# Minibinder variants against methionine synthase from Bacillota

Target sequence: MPVYEGTIPSINMEQVREYAAQRGQGDADDAVLSEACTTVLHLAAPKAVFQQGYYDAASHHILCSAPFKLKSEQIVPYLEQARILLMAAVTIGPAVEEEIDKRFLNQDVAGGIVLDSAAAVATGQLLDQLTHHINEICEPKGYKILWRVSPGTADWPIGQQMDLANAAGGGQIGLAVTAGGMLSPRKTLTALFGLVPTEEGCGGSCSSCSMSGCCGSC

Starting binder: MEPTWESLFRLFLDFLRENGKPAPDYDSDDEDSDDSIFDFADKISDYFKEFVDYLKKHKIDWYNFLKSP

Backbone model:
Amino acid sequence: MPVYEGTIPSINMEQVREYAAQRGQGDADDAVLSEACTTVLHLAAPKAVFQQGYYDAASHHILCSAPFKLKSEQIVPYLEQARILLMAAVTIGPAVEEEIDKRFLNQDVAGGIVLDSAAAVATGQLLDQLTHHINEICEPKGYKILWRVSPGTADWPIGQQMDLANAAGGGQIGLAVTAGGMLSPRKTLTALFGLVPTEEGCGGSCSSCSMSGCCGSC
Amino acid sequence: MEPTWESLFRLFLDFLRENGKPAPDYDSDDEDSDDSIFDFADKISDYFKEFVDYLKKHKIDWYNFLKSP
């Protein structure tokens, strides 16, 4: 599968503010937020990968080059609706988290939290960019994205992010499971996409229907 | 060889190639990976059902592995 080298032209500062506020840094001024966003844009090495998988209902497995047993019951109806399953992983690379670690080591806790928040927002933007890319390649073939779902939603344990990253071919973009059972680089997201023929499923446009069902094509 | 989910999937790909069916090419470096996704997509469920029948007739250890809880 091809490696997608995305670009992140900008980072949504309001989303960074909201994320930082959830972590005790809601009072960061615009200069601090802007500096964090600029730092992420400088250091990020955005990459993504996706591969096709097949859900076998009888065994409750997603079959691919790195098969795994699905630990969710609530997403099964969505899997059964899809004609194509794509397993995906995105990362902005390790350089940003190294800078985050440096800020914490230098006792700049507020700066570390804001930078980490900007990195998280950028990683989410990369997943949205991949979602648009998949939509661009599937539309000429007569397919649309029906839904996108990630481990950690509904009853799908977050621990399966590692299984999904392996299944997507994450090793091609430098993803690995650490000795502590975590994904490296830390600024990584995974997703499962369900595609259907354009003349089936719900009409309209939606690229981010996380577990909300069919609300339109994306 | 002892059945595993990884070896089962490799066996499925071998089955597809031996029967002239389209299959994902995980080793290709060509940009055609997008097209192969859609060439394979509508048929994978039917092909897997054919594969399960093949296991039942010819590879009973693998069939029993697939059906085990």

All structures and binding effects described here are predicted by computation, and none is measured in the laboratory.

## Side chains on the three helices

F38L, in binder helix 2, gives a predicted loss against the starting design, which remains the reference. F38 sits among target I84, C138, K141 and Y143, whereas the leucine variant cannot be placed reliably on the target. Leucine is also hydrophobic, so the site probably needs the size or flat face of the ring.

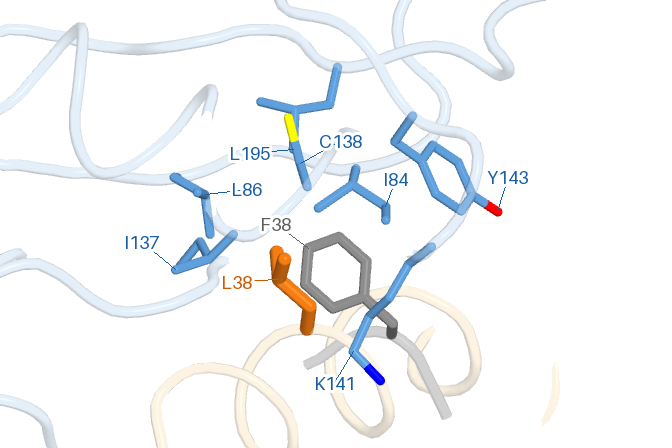
F38L near target I84, C138, K141 and Y143, with the old side chain gray, the new one orange and target residues blue. Only one of the repeated predictions is pictured each time, with dashes for its possible hydrogen bonds; the text goes by what most predictions agree on, which may be fewer bonds.

R10D, in helix 1, leaves predicted affinity about the same and is not kept. Neither residue makes a lasting target contact, which may be why reversing the charge is tolerated. Binder F48 loses its contact with target D56 at no evident cost.

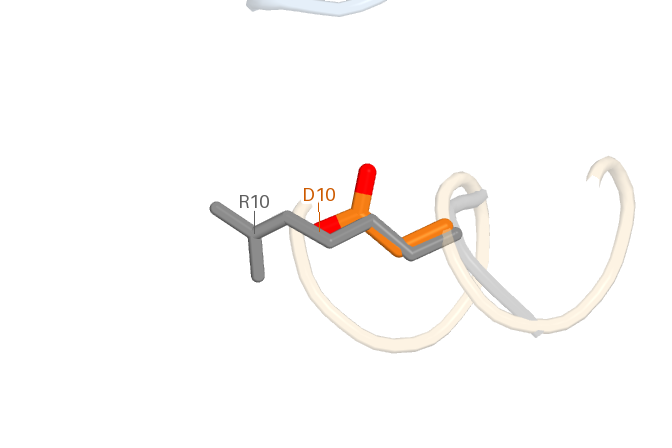
R10D, with no target residue near enough to draw.

With I44D, in helix 3, predicted affinity falls sharply. I44 rests against target Y54, and aspartate leaves the binding mode uncertain. A short, charged side chain is likely a poor partner for that aromatic ring.

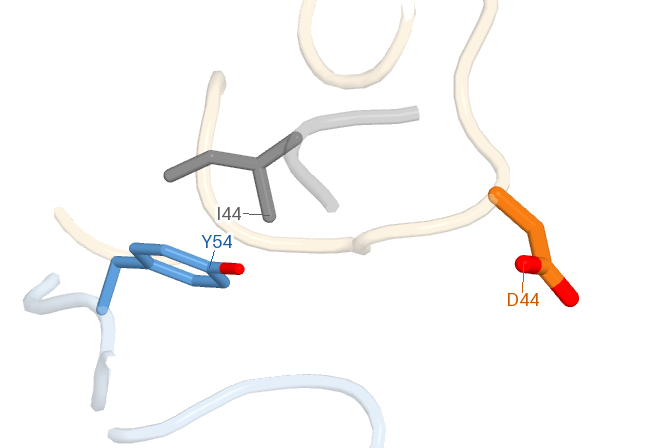
I44D overlaid on the reference pose, beside target Y54.

## Helix 2 and the loop before it

D34F brings a predicted gain and becomes the reference. Binder D34 touches only target I137, while phenylalanine keeps that contact and also reaches P2 and F50. These neighbors are nonpolar, so a ring plausibly covers them better than a carboxylate, which is costly to remove from water.

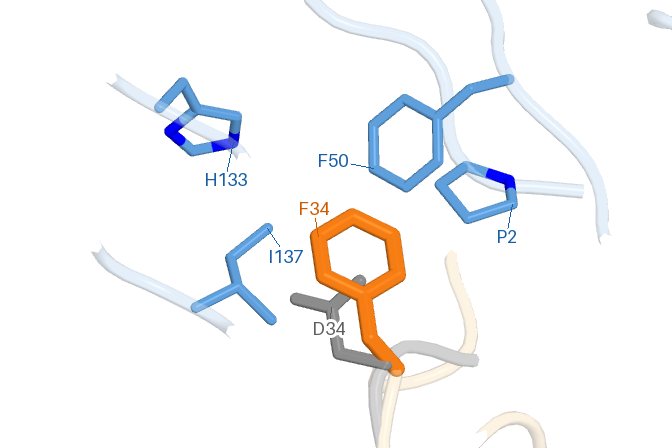
D34F among target P2, F50, H133 and I137.

The predicted effect of F38D is strongly negative. In the reference, binder F38 lies against target I84, I137, C138, K141 and Y143; with aspartate, no dependable complex emerges. Like leucine, aspartate lacks the ring, and it also brings charge to a largely nonpolar site, which may explain the heavier penalty.

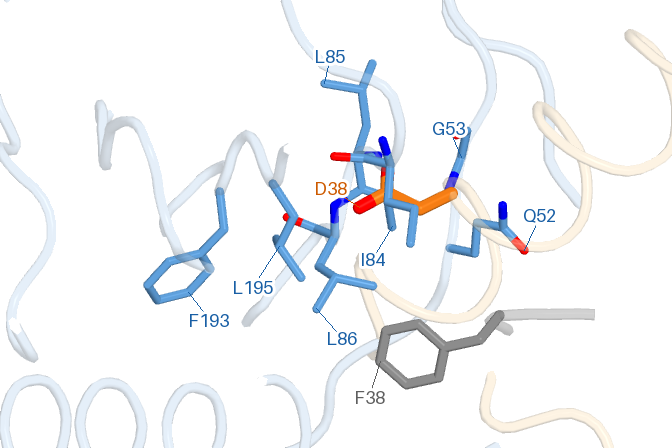
F38D overlaid on the reference pose, near target I84, L86 and L195.

F40L raises predicted affinity, so the reference now carries both D34F and F40L. Old and new side chains alike only graze target Q52, and binder Y26 loses a packing contact with that same residue. The contacts do not explain the gain.

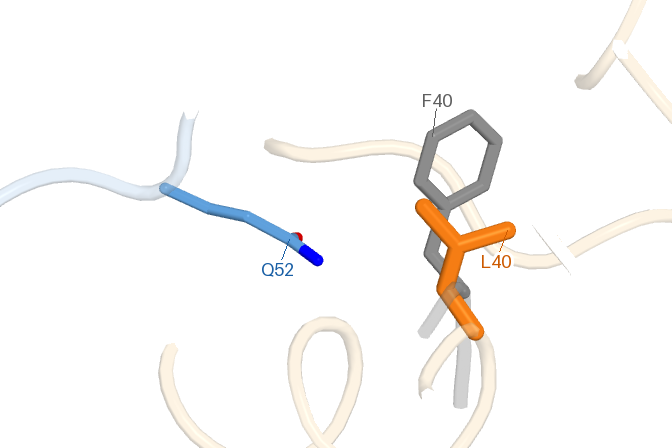
F40L beside target Q52.

P24E, in the loop before helix 2, produces a predicted loss. Proline brushes target Q52, while glutamate finds no stable partner. Farther along the binder, I37, F38 and D42 lose contact with target L86, L195 and R83, respectively. Proline restricts the backbone, so it may help the loop hold helix 2 in position.

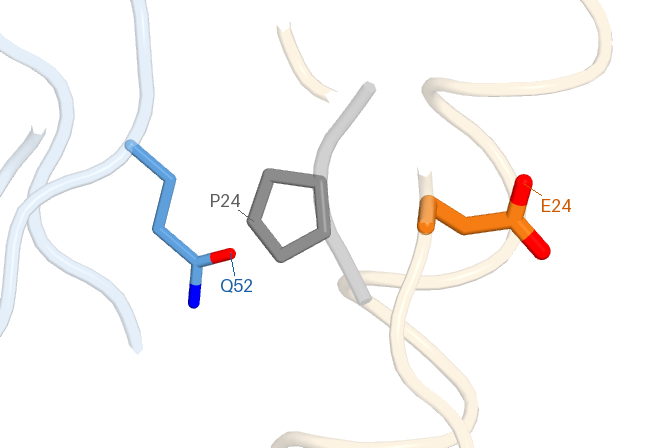
P24E beside target Q52.

## The target-facing sides of the helices

Together, F9I and F34V cause a large predicted loss. Binder F9 lies against target L63, C64 and S65, but I9 has no persistent contact. At position 34, valine keeps target P2 and I137 while giving up M1 and F50. The binder shifts, and its W5 moves from target S59 and H61 toward C64 and S65. Both changes remove a ring, and this variant cannot apportion the loss between them.

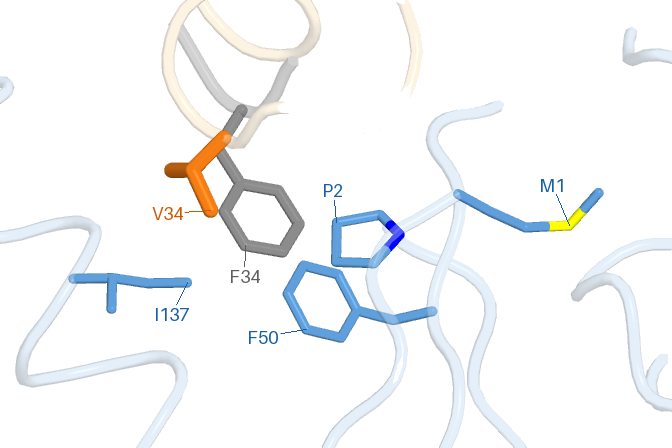
F34V among target M1, P2, F50 and I137.

Predicted affinity drops steeply with A41Y. Binder A41, in helix 2, sits against target I84 and Y143; tyrosine touches R83 and I84 instead. Binder I37 also loses target L86, and binder F38 loses I137 and L195. The bulky ring probably keeps the helix from settling closely.

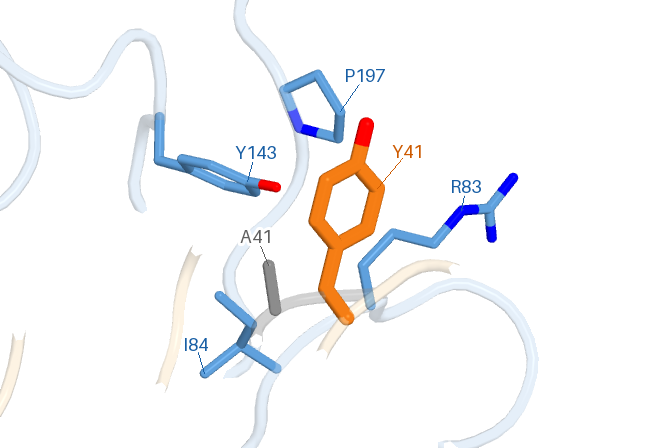
A41Y near target R83, I84 and Y143.

E6K has a strongly negative predicted effect. Binder E6, in helix 1, touches target P67, and the lysine variant has no well-defined placement. Charge reversal could disturb local electrostatics, but E6 shows no salt bridge to the target, so the contacts leave the size of the loss unexplained.

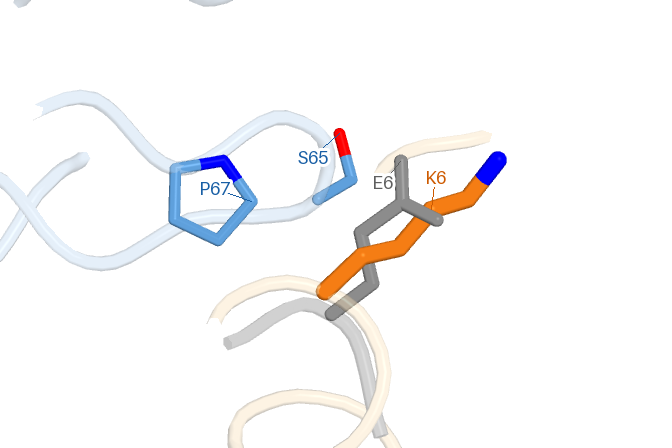
E6K near target S65 and P67.

Combining W5R with I44D gives a large predicted loss. In the reference, binder W5 nestles among target S59, H61, L63 and P67 and hydrogen-bonds to H61, while binder I44 meets target Y54. The variant cannot be positioned with confidence. Since I44D alone is already very damaging in the starting design, the cost of W5R cannot be separated out.

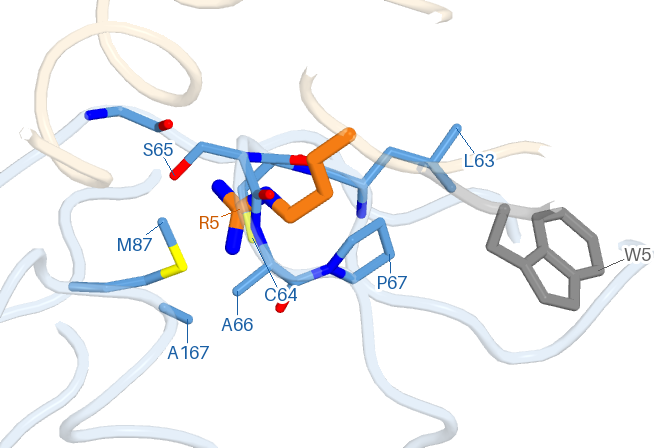
W5R overlaid on the reference pose, near target L63, C64, S65 and P67.

With F9L, predicted affinity falls a long way. Leucine holds none of the contacts that F9 makes with target L63, C64 and S65. The binder shifts much as it does in the variant containing F9I: its W5 moves onto target C64 and S65 and gives up the hydrogen bond to H61. A single change is enough here, suggesting that the F9 ring keeps helix 1 in register.

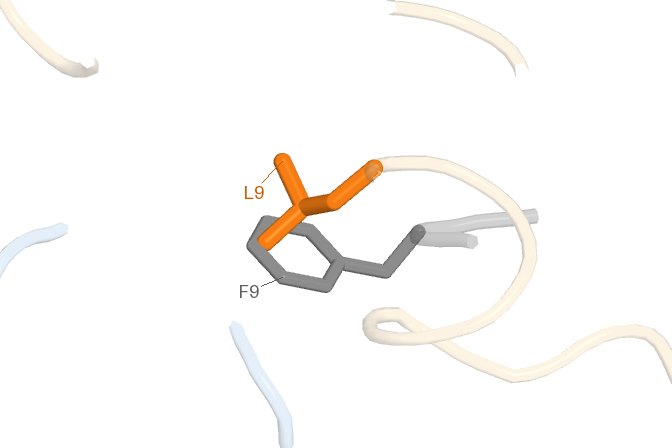
F9L with the reference binder overlaid on the new pose and no target residue within drawing range.

## Helix 3 and target Y54

D30H and I44W together yield a predicted gain, and both enter the reference. Loop position 30 only skims target P2, before and after. At position 44, isoleucine touches just target Y54, whereas tryptophan extends across Y54, Y55 and D56. Binder F9 and P24 also gain contact with Y54, although binder F48 loses it and binder F38 loses target L195. The broad indole is the likelier source of the gain, but neither change is tested alone.

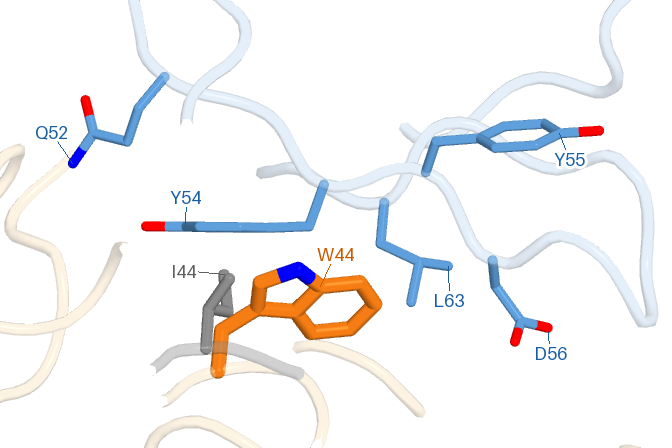
I44W near target Y54, Y55, D56 and L63.

For W44M, the predicted effect is negative, and tryptophan stays. Methionine retains target Y54 but not Y55 or D56. Binder F9 and P24 lose their Y54 contacts, and the return of binder F48 to Y54 and D56 apparently does not compensate. With H30 unchanged, this comparison supports a contribution from the large ring at position 44.

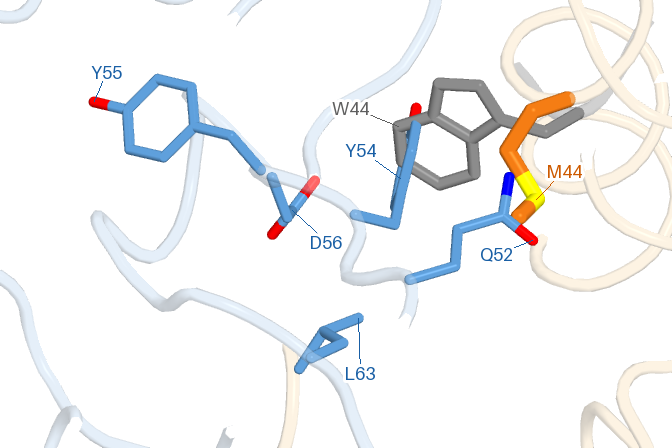
W44M near target Y54, Y55, D56 and L63.

## The target patches around I84 and L63

A41F leads to a large predicted loss. Binder A41 fits against target I84, and with phenylalanine the model finds no convincing bound arrangement. Tyrosine fares similarly, which points to bulk as the problem, more than the tyrosine hydroxyl.

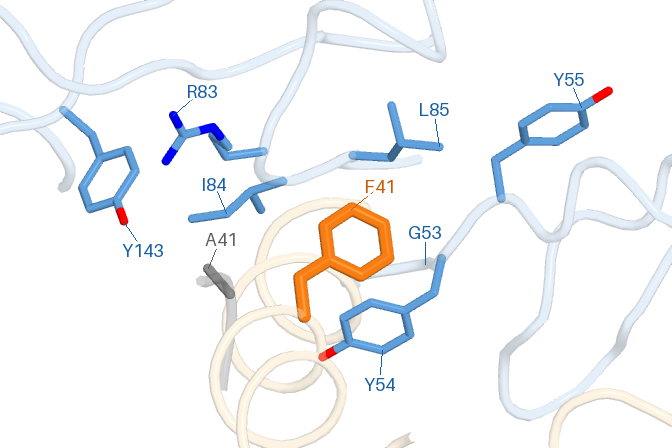
A41F overlaid on the reference pose, near target Y54, R83, I84 and Y143.

Pairing F9S with F34S sharply lowers predicted affinity. In the reference, binder F9 touches target Y54, L63 and C64, and binder F34 covers target M1, P2, F50 and I137. With the serines, the binder's position becomes uncertain. Small polar side chains presumably cannot cover these patches, though their separate costs are unknown.

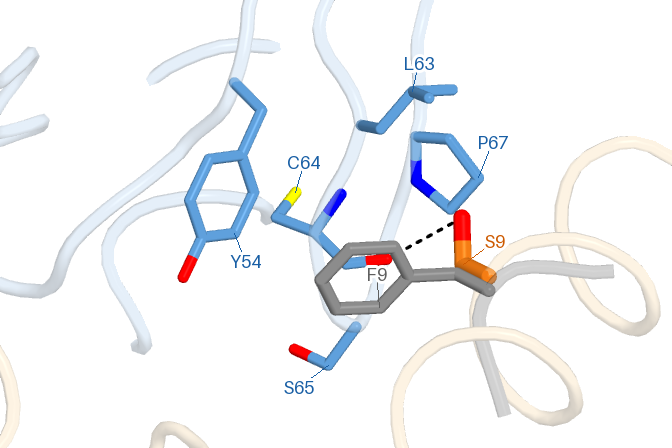
F9S near target Y54, L63, C64 and S65.

F9L with F38I results in a large predicted loss. The binder adopts a different pose, in which L9 only glances off target Q52 instead of meeting Y54, L63 and C64. Binder I38 touches target L86 and K141, abandoning I84, I137, C138 and Y143. The result fits a preference for rings at both sites, but F9L is damaging by itself, so the share due to F38I is unclear.

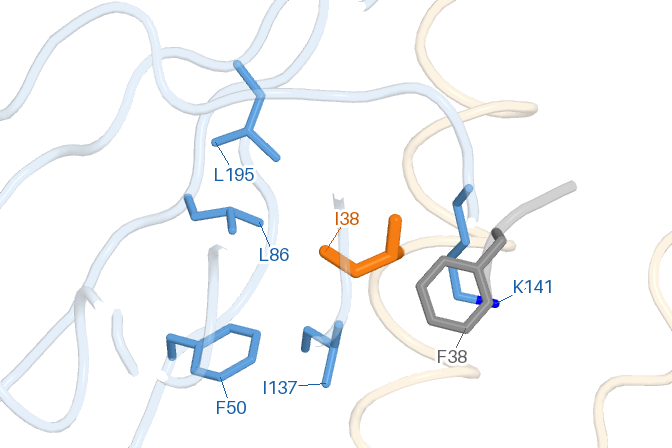
F38I with the reference binder overlaid on the new pose, near target L86, I137 and K141.

The predicted effect of D42L, in the loop between helices 2 and 3, is strongly negative. Binder D42 forms a salt bridge with target R83, and the leucine variant gives no trustworthy complex. Losing the charge pair is a likely cause, and aspartate may also suit this short turn better.

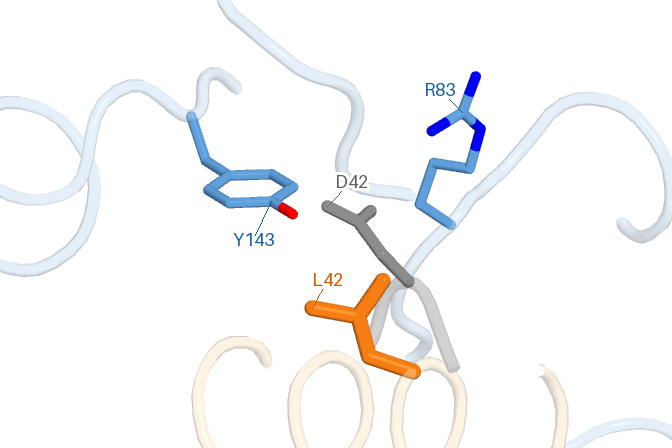
D42L overlaid on the reference pose, beside target R83 and Y143.

## The whole interface

The best design carries D30H, D34F, F40L and I44W. Its predicted binding is far better than that of the starting design, and its interface is modelled with confidence.

Final binder: MEPTWESLFRLFLDFLRENGKPAPDYDSDHEDSFDSIFDLADKWSDYFKEFVDYLKKHKIDWYNFLKSP

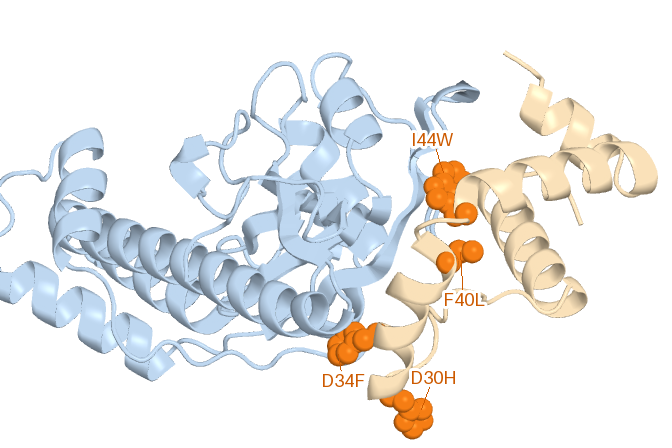
The final complex, with the target pale blue, the binder pale orange and the side chains that differ from the start as orange spheres.

The predictions favor aromatic side chains spread over the target's largely nonpolar patches. On binder helix 2, F34 covers target M1, P2, F50 and I137, and F38 fills the site bounded by I84, C138 and Y143. On helix 1, F9 meets target Y54, L63 and C64, and on helix 3, W44 spans target Y54 to D56. Hydrophobicity alone seems insufficient, since leucine at 9 or 38 and methionine at 44 each give a predicted loss. Binder W5, hydrogen-bonded to target H61, also looks worth keeping, although it is never changed alone.

Between these anchors, the predictions prefer a small residue at binder position 41, against target I84, and an acidic one at 42, facing target R83. They also favor binder E6 over lysine, P24 over glutamate and L40 over phenylalanine, for less clear reasons. The modelled interface further includes a salt bridge from binder D35 to target K141, a hydrogen bond from binder Y26 to the backbone of target Q52, and binder I37 against target I84 and L86; none of these is tested directly.

The changes to avoid, on these predictions, are shrinking the aromatic anchors, putting aspartate at 34, 38 or 44, crowding position 41 with a ring, and giving up the acidic side chains at 6 and 42.